Mutating a helical minibinder against a DUF3515 protein

The target was a DUF3515 domain-containing protein from Nocardioides, possibly a single domain of it, with this sequence: MLVAACGGPVEIARPPSRDRAACEALADRLPERLADLDPVPFTPEDADGGAWGDPPITLTCGVGVPRGFGPASSCIAANGVDWFAPDDETQDNDSDITLTTVTLTPRVRLHVPATYRGGTLAAALVDLAGPLTETLTAGTRCL

The starting design was a minibinder of 71 residues: NNINPAKSTPEELIAEKEKEAERARSLEGKARDEALVDLQIFYKRAYPHLDPENQAKLRAIFKAVERRFLQ

A model of the two together, with the target as the first chain:
């Protein structure tokens, strides 16, 4: 059954009020295509996020601290940006993976469908590093 | 545990990644950056499931490529 094909537009949460200015700046810098995937529409249109591909990779700006992140957590580094993802997702190449820029303010979440595990995931993280570092505030790096 | 559905032993997977790490050193620009991220993700996926001898081999491969990505 093609449930995703019948669903409405991708939904992306708006950033909280305190993050709106930074998230707007980020949204203005996001690439039209991510990892060679075409953009897809999302709602609300002013969410200051992004969606690419089918199924979509989605980016949400202004998110909370991810579950499981703590002082001993390790991250994936892509051109100066540290991404946290749960170990069980990182270790399972057949699962979706949700990554969060835990050392940037505001934090950004990237949700990546399982079909993109491998090179597309790596390309997406590399493509985002410039926009993220140019618009968001860096804190202490992950270990 | 075999992360790749192909029939690969841990030693075969490490040998394959050694070749990929060597290729990454010869790449430049975005392609190199992508390869390094991909190798880092592989390391995080595979390392906890390897025996100590293979863990040491994998650590050495990634130390030669990018120390910043390995702690």
């Amino acid at each position: 059954m093609l449930v995703a094909a019948c669903g409405g537009p991708v939904e992306i949460a708006r950033p909280p009020s305190r993050d709106r200015a930074a998230c707007e700046a980020l949204a203005d810098r996001l690439p039209e295509r991510l990892a060679d995937l075409d953009p897809v529409p999302f709602t609300p249109e002013d969410a200051d996020g992004g969606a690419w591909g089918d199924p979509p990779i989605t980016l949400t700006c202004g998110v909370g601290v991810p579950r499981g992140f703590g002082p001993a957590s390790s991250c994936i580094a892509a051109n100066g940006v540290d991404w946290f993802a749960p170990d069980d997702e990182t270790q399972d190449n057949d699962s979706d993976i949700t990554l969060t820029t835990v050392t940037l303010t505001p934090r950004v979440r990237l949700h990546v469908p399982a079909t993109y595990r491998g090179g597309t995931l790596a390309a997406a993280l590399v493509d985002l590093a410039g926009p993220l570092t140019e618009t968001l505030t860096a804190g202490t790096r992950c270990l | 545990n075999n992360i790749n559905p192909a029939k690969s032993t841990p030693e075969e997977l490490i040998a394959e990644k050694e070749k990929e790490a060597e290729r990454a050193r010869s790449l430049e620009g975005k392609a190199r950056d992508e390869a390094l991220v991909d190798l880092q993700i592989f390391y995080k996926r595979a390392y906890p499931h390897l025996d100590p001898e293979n863990q040491a081999k994998l650590r050495a491969i990634f130390k030669a490529v990018e120390r910043r990505f390995l702690q």

The site combined a target strand, I76 to A78, a helix carrying L121, A122, A123, V126 and D127, and a patch around T90, Q91 and N93. The binder's second helix lay across all three. At one end, binder K30 formed a salt bridge with target D127, while D33 and E34 rested against target V126. In the middle, binder V37, Q40 and I41 covered the strand. Farther along, binder K44, R45 and H49 made hydrogen bonds to target S74, N93 and Q91, respectively.

All structures and binding effects described here were computed from models of the complex, and none was measured. Each step was made from, and compared with, the best design so far, called the working design.

The first step, V37F/D38Y, was predicted to bind far worse. Binder V37 had sat against target A78 and A122, and D38 had only grazed target G118, G119 and A122. The variant could not be placed reliably on the target. Glycines and alanines let a helix approach closely, so there was probably too little room for one or both aromatic rings.

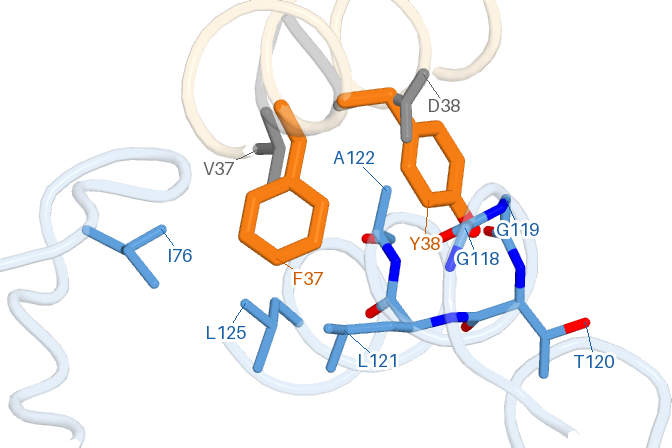
V37F/D38Y overlaid on the earlier pose near target I76, G119, A122 and L125, with old side chains in gray, new ones in orange and target residues in blue. The close-ups each come from a single predicted structure, whose polar contacts are dashed; the text follows the consensus of the predictions, so the two can differ.

With K44A/Q71E, predicted binding was also much worse, and no dependable complex emerged. Binder K44 had hydrogen-bonded to target S74 and the C75 backbone while lying against I76 and T90. The binder's last residue, Q71, had touched target L143. Alanine has neither the reach nor the amino group of lysine, making K44A the likelier cause, although it was not tested alone.

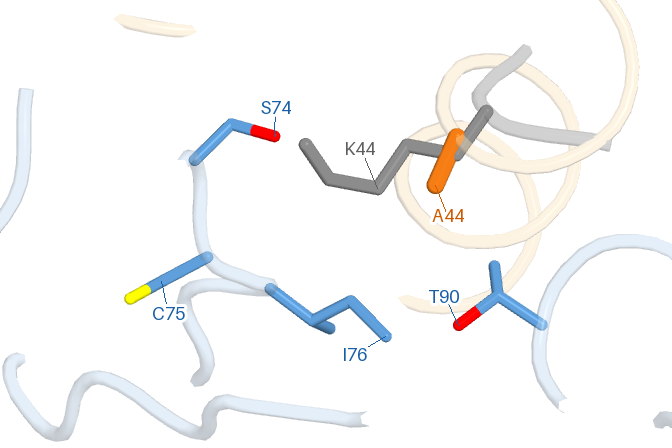
K44A beside target S74, C75, I76 and T90.

N4D/R59D was predicted to bind better and became the working design. Neither position, one in a loop and one in the third helix, held a steady target contact before or after. Elsewhere, binder E34 gained contact with target A122 and was no longer close to the like charge of target D127. That adjustment may have helped, but the contacts did not show how either mutation produced it.

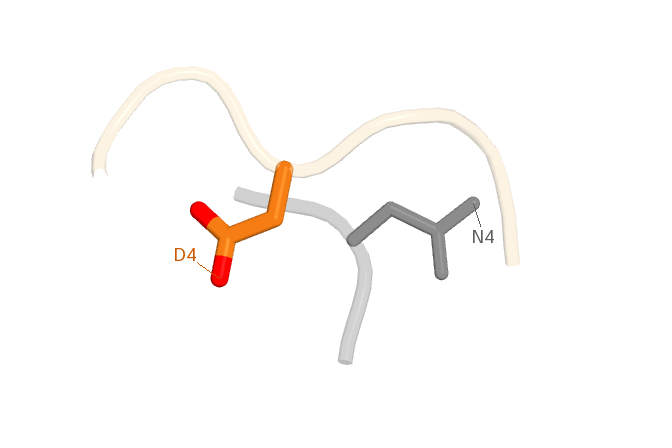
N4D, with no target residue near enough to draw.

Next came K63G/R68E in the third helix, which improved predicted binding and was carried forward. Binder R68 had been near the like-charged target R141 in the starting design, but by this step neither position had a lasting contact, and neither gained one. Relief of longer-range repulsion was possible, though direct contacts did not explain the gain.

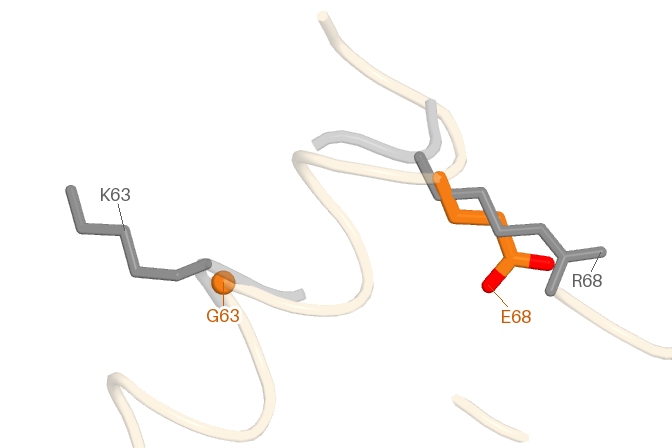
K63G/R68E, with no target residue within drawing distance.

The pair D33T/E34H was predicted to bind far worse. Binder T33 kept the aspartate's hydrogen bond to target N79 and its contact with V126, and also reached A78. Binder H34 stayed against target A122 and A123 and bonded to the G119 backbone, but lost V126. The new contacts evidently did not compensate for what was given up, perhaps the fit of the glutamate or the two negative charges.

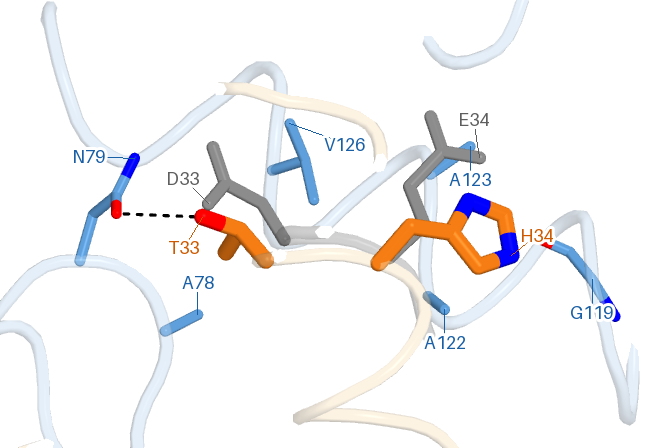
D33T/E34H among target A78, N79, G119, A122, A123 and V126.

K44R/P48L made predicted binding worse. Binder R44 retained the hydrogen bond to target S74 and added bonds to the S74 and C75 backbones and a salt bridge with D87, but it lost the lysine's contact with target I76. Binder position 48 touched target Q91 as either proline or leucine. The nonpolar contact may have mattered more than the added polar ones, or replacing proline may have altered the helix.

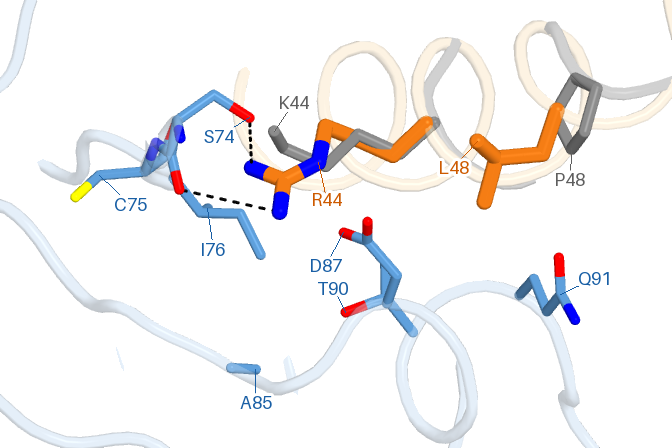
K44R/P48L with target S74, C75, I76, D87, T90 and Q91.

The single mutation D38G was predicted to bind much worse, and left the binder without a well-defined placement. Binder D38 had made only glancing contact with target G118, G119 and A122, so lost contacts hardly explained the result. Glycine makes a backbone more flexible, and here it may have destabilized the middle of the binding helix.

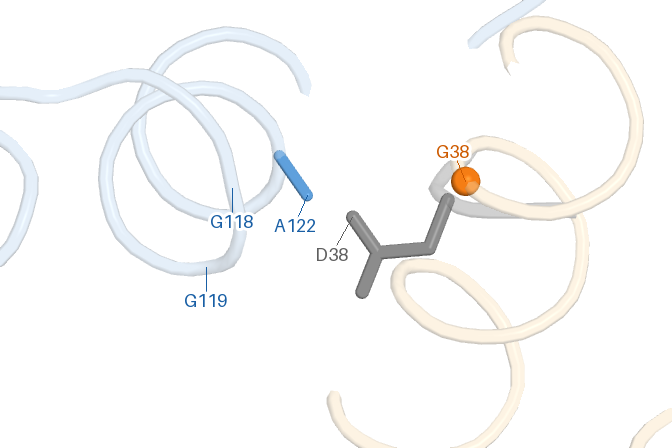
D38G superimposed on the earlier pose, next to target G118, G119 and A122.

For D33N/R45H, the prediction was again far worse binding. Binder D33 had hydrogen-bonded to target N79 and touched V126, while R45 had stretched along target Q91 and N93. No trustworthy pose remained to compare. Removing a charge near one end of the interface and shortening a side chain at the other might have loosened both ends, but the effects could not be separated.

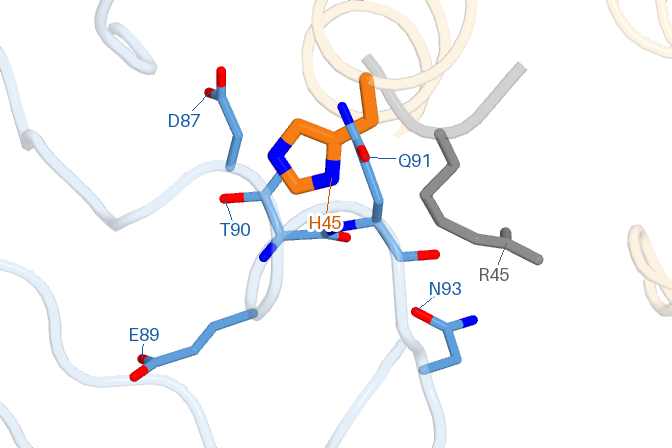
R45H laid over the earlier pose, near target D87, E89, T90, Q91 and N93.

K44W was predicted to bind far worse and gave no convincing complex. In the working design, the lysine's slender chain lay against target I76 and T90 and its tip bonded to S74. A broad, rigid indole probably could not fit the same space while supplying that hydrogen bond.

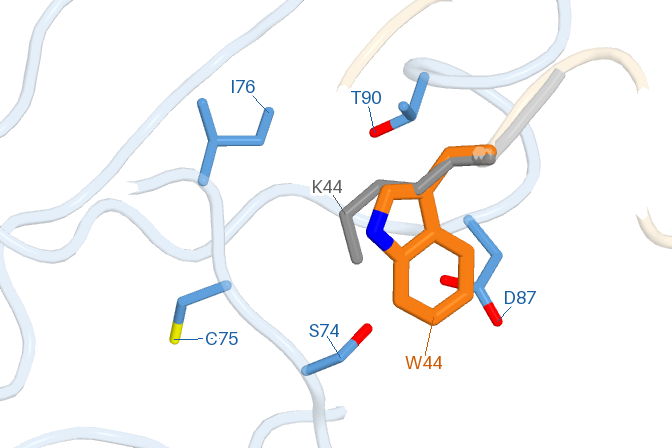
K44W placed on the earlier pose, with target S74, C75, I76, D87 and T90.

Combining E34H/R45K led to much worse predicted binding. This time binder H34 kept target A123 and V126 but lost A122. Binder K45 still touched target Q91, and made a hydrogen bond to N93 where arginine had lain against it. In both variants containing it, histidine covered only part of the surface that E34 had covered.

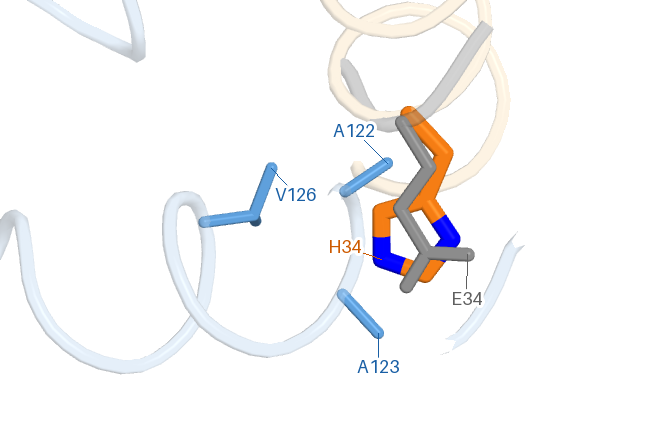
E34H facing target A122, A123 and V126.

E34F, made alone, was predicted to bind far worse. The glutamate had spanned target A122, A123 and V126, whereas the phenylalanine variant found no reliable position. Although those target side chains are nonpolar, the spot seemed to suit a flexible residue that could lay its methylene groups against them and leave its charged tip in water.

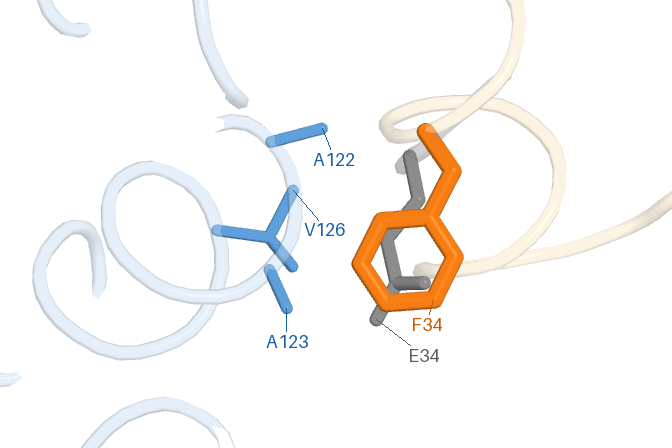
E34F overlaid on the earlier pose beside target A122, A123 and V126.

On its own, R45K worsened predicted binding. The lysine again kept target Q91 and exchanged close packing with N93 for a hydrogen bond, and binder K44 gained a backbone hydrogen bond with target Q91. Arginine's flat guanidinium group probably covered this patch better. The loss was smaller than with E34H/R45K, implying that E34H had carried a cost of its own.

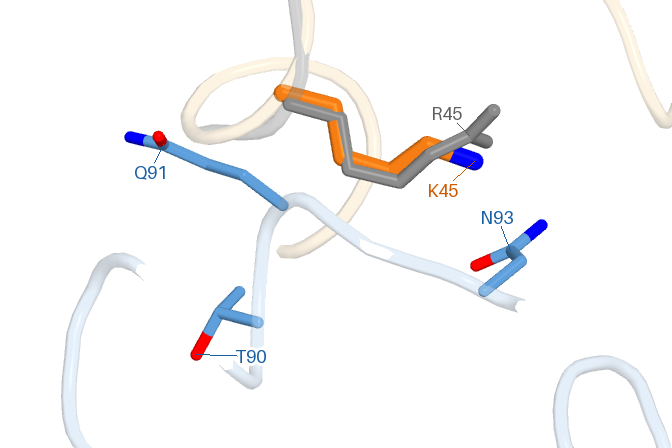
R45K alongside target T90, Q91 and N93.

D33V/L70D was predicted to bind much worse. Binder V33 still touched target N79 and V126, but its side chain could not make the hydrogen bond to N79. In the binder's tail, L70 had brushed target R141, and D70 made no steady contact. The lost bond, the poor helix-forming tendency of valine or the removal of leucine could each have contributed.

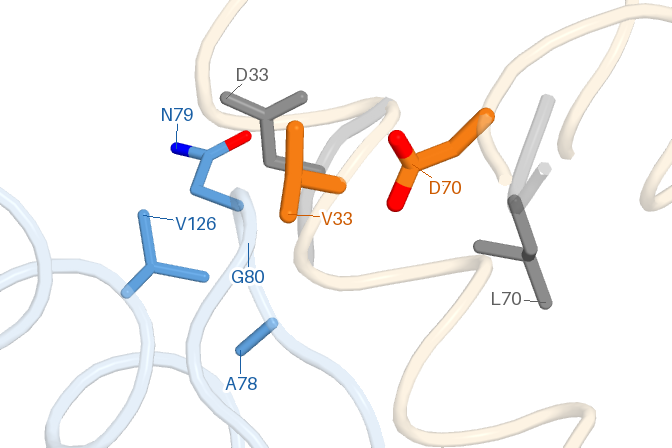
D33V/L70D, shown with target A78, N79, G80 and V126.

K17Q, in the first helix, was predicted to bind better and joined the working design. Neither lysine nor glutamine contacted the target steadily, and binder P48 drew back from target Q91, so the contacts offered no explanation. Like the mutations already retained, it made the binder's net charge more negative, though that did not establish a cause.

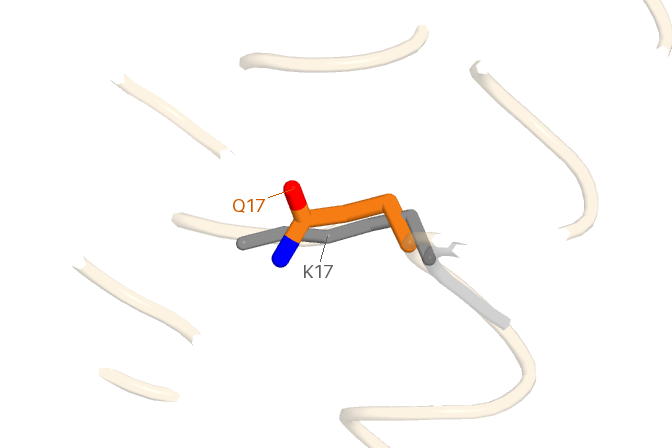
K17Q, with no target residue close enough to appear.

D38N/Q71K left predicted binding about the same and was not kept. Binder N38 skimmed target G118, G119 and A122 just as aspartate had, while K71 lost a faint contact with target R141. Taken with the glycine and tyrosine variants, this suggested that a modest side chain mattered more than charge at binder position 38.

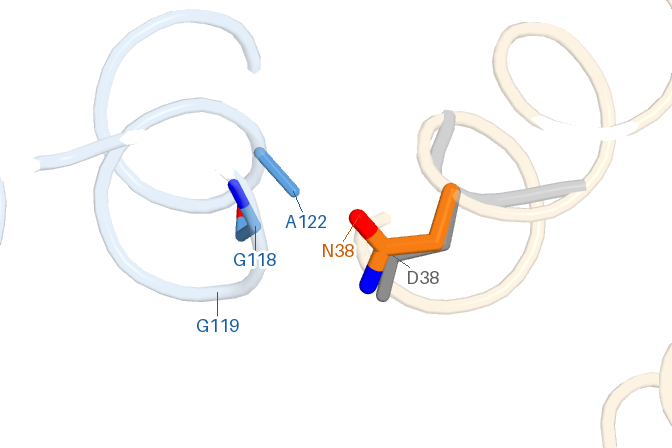
D38N next to target G118, G119 and A122.

With N1T/V37I, the binder was predicted to bind about equally well, and the working design stood. Binder position 1 remained in marginal contact with target N93. Binder I37 preserved the valine's contacts with target A78 and A122 and extended to L125. There was apparently room for one more carbon, without a clear benefit.

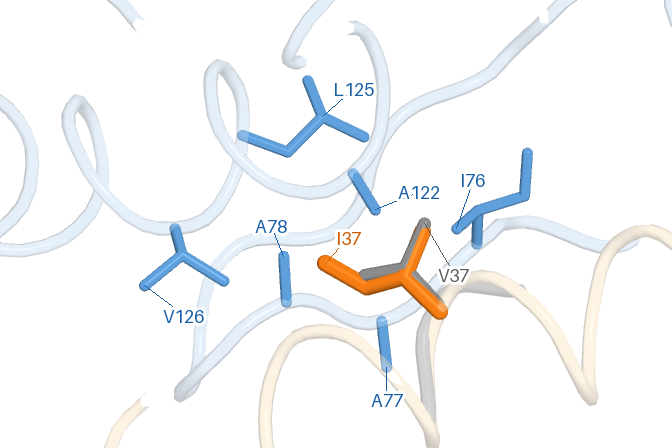
V37I amid target I76, A77, A78, A122, L125 and V126.

D33E made no appreciable difference to predicted binding and was set aside. By this stage, binder D33 was in steady contact only with target V126. Glutamate kept that contact, reached target N79 and hydrogen-bonded to its backbone. The position seemed to accept either acidic side chain.

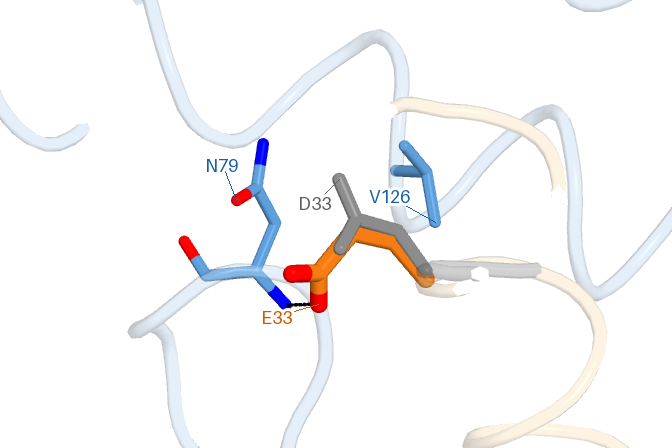
D33E beside target N79 and V126.

After P48S, predicted binding was essentially unchanged, and the proline stayed. Both residues barely reached target Q91, and elsewhere binder N1 gained a backbone hydrogen bond with target N93. Position 48 probably lay too near the rim for this small replacement to matter.

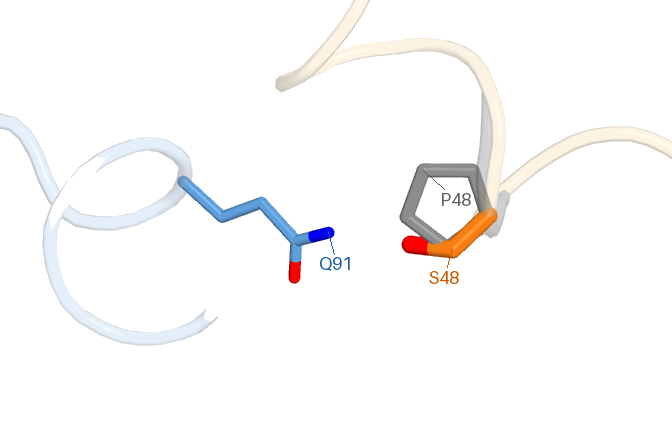
P48S near target Q91.

The best design overall carried N4D/K17Q/R59D/K63G/R68E. It was predicted to bind far better than the starting design, with a confidently modelled interface.

Its sequence was: NNIDPAKSTPEELIAEQEKEAERARSLEGKARDEALVDLQIFYKRAYPHLDPENQAKLDAIFGAVEREFLQ

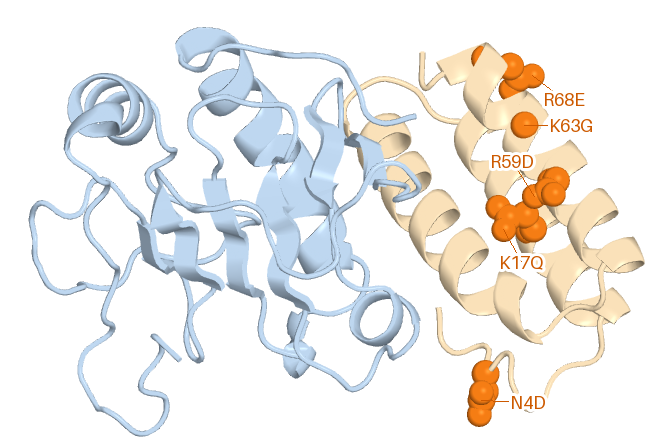
The whole final complex, with the target in pale blue, the binder in pale orange and side chains that differ from the start as orange spheres.

For this target, the predictions favored keeping the face of the binder's second helix intact. Its center called for compact aliphatic residues, with valine or isoleucine at 37 against target A78 and A122, and I41 against target I76. Binder Q40 bonded to the backbone of target A77, and K30 paired with target D127, although these two and I41 were never varied. Around that center, the models preferred an acidic residue at binder position 33, a flexible glutamate at 34 along the target helix, and aspartate or asparagine at 38. At the far end they favored lysine at 44, linking target S74, I76 and T90, and arginine at 45 across target Q91 and N93.

The predictions argued against aromatic rings at binder positions 34 and 44, glycine at 38 and lysine at 45. On the weaker evidence of paired mutations, they also disfavored bulky residues at 37 and 38 and uncharged ones at 33. Extra hydrogen bonds were no guarantee of better predicted binding. Every retained mutation lay away from the contact face and removed a positive charge, added a negative one or did both, for reasons the contacts left unresolved.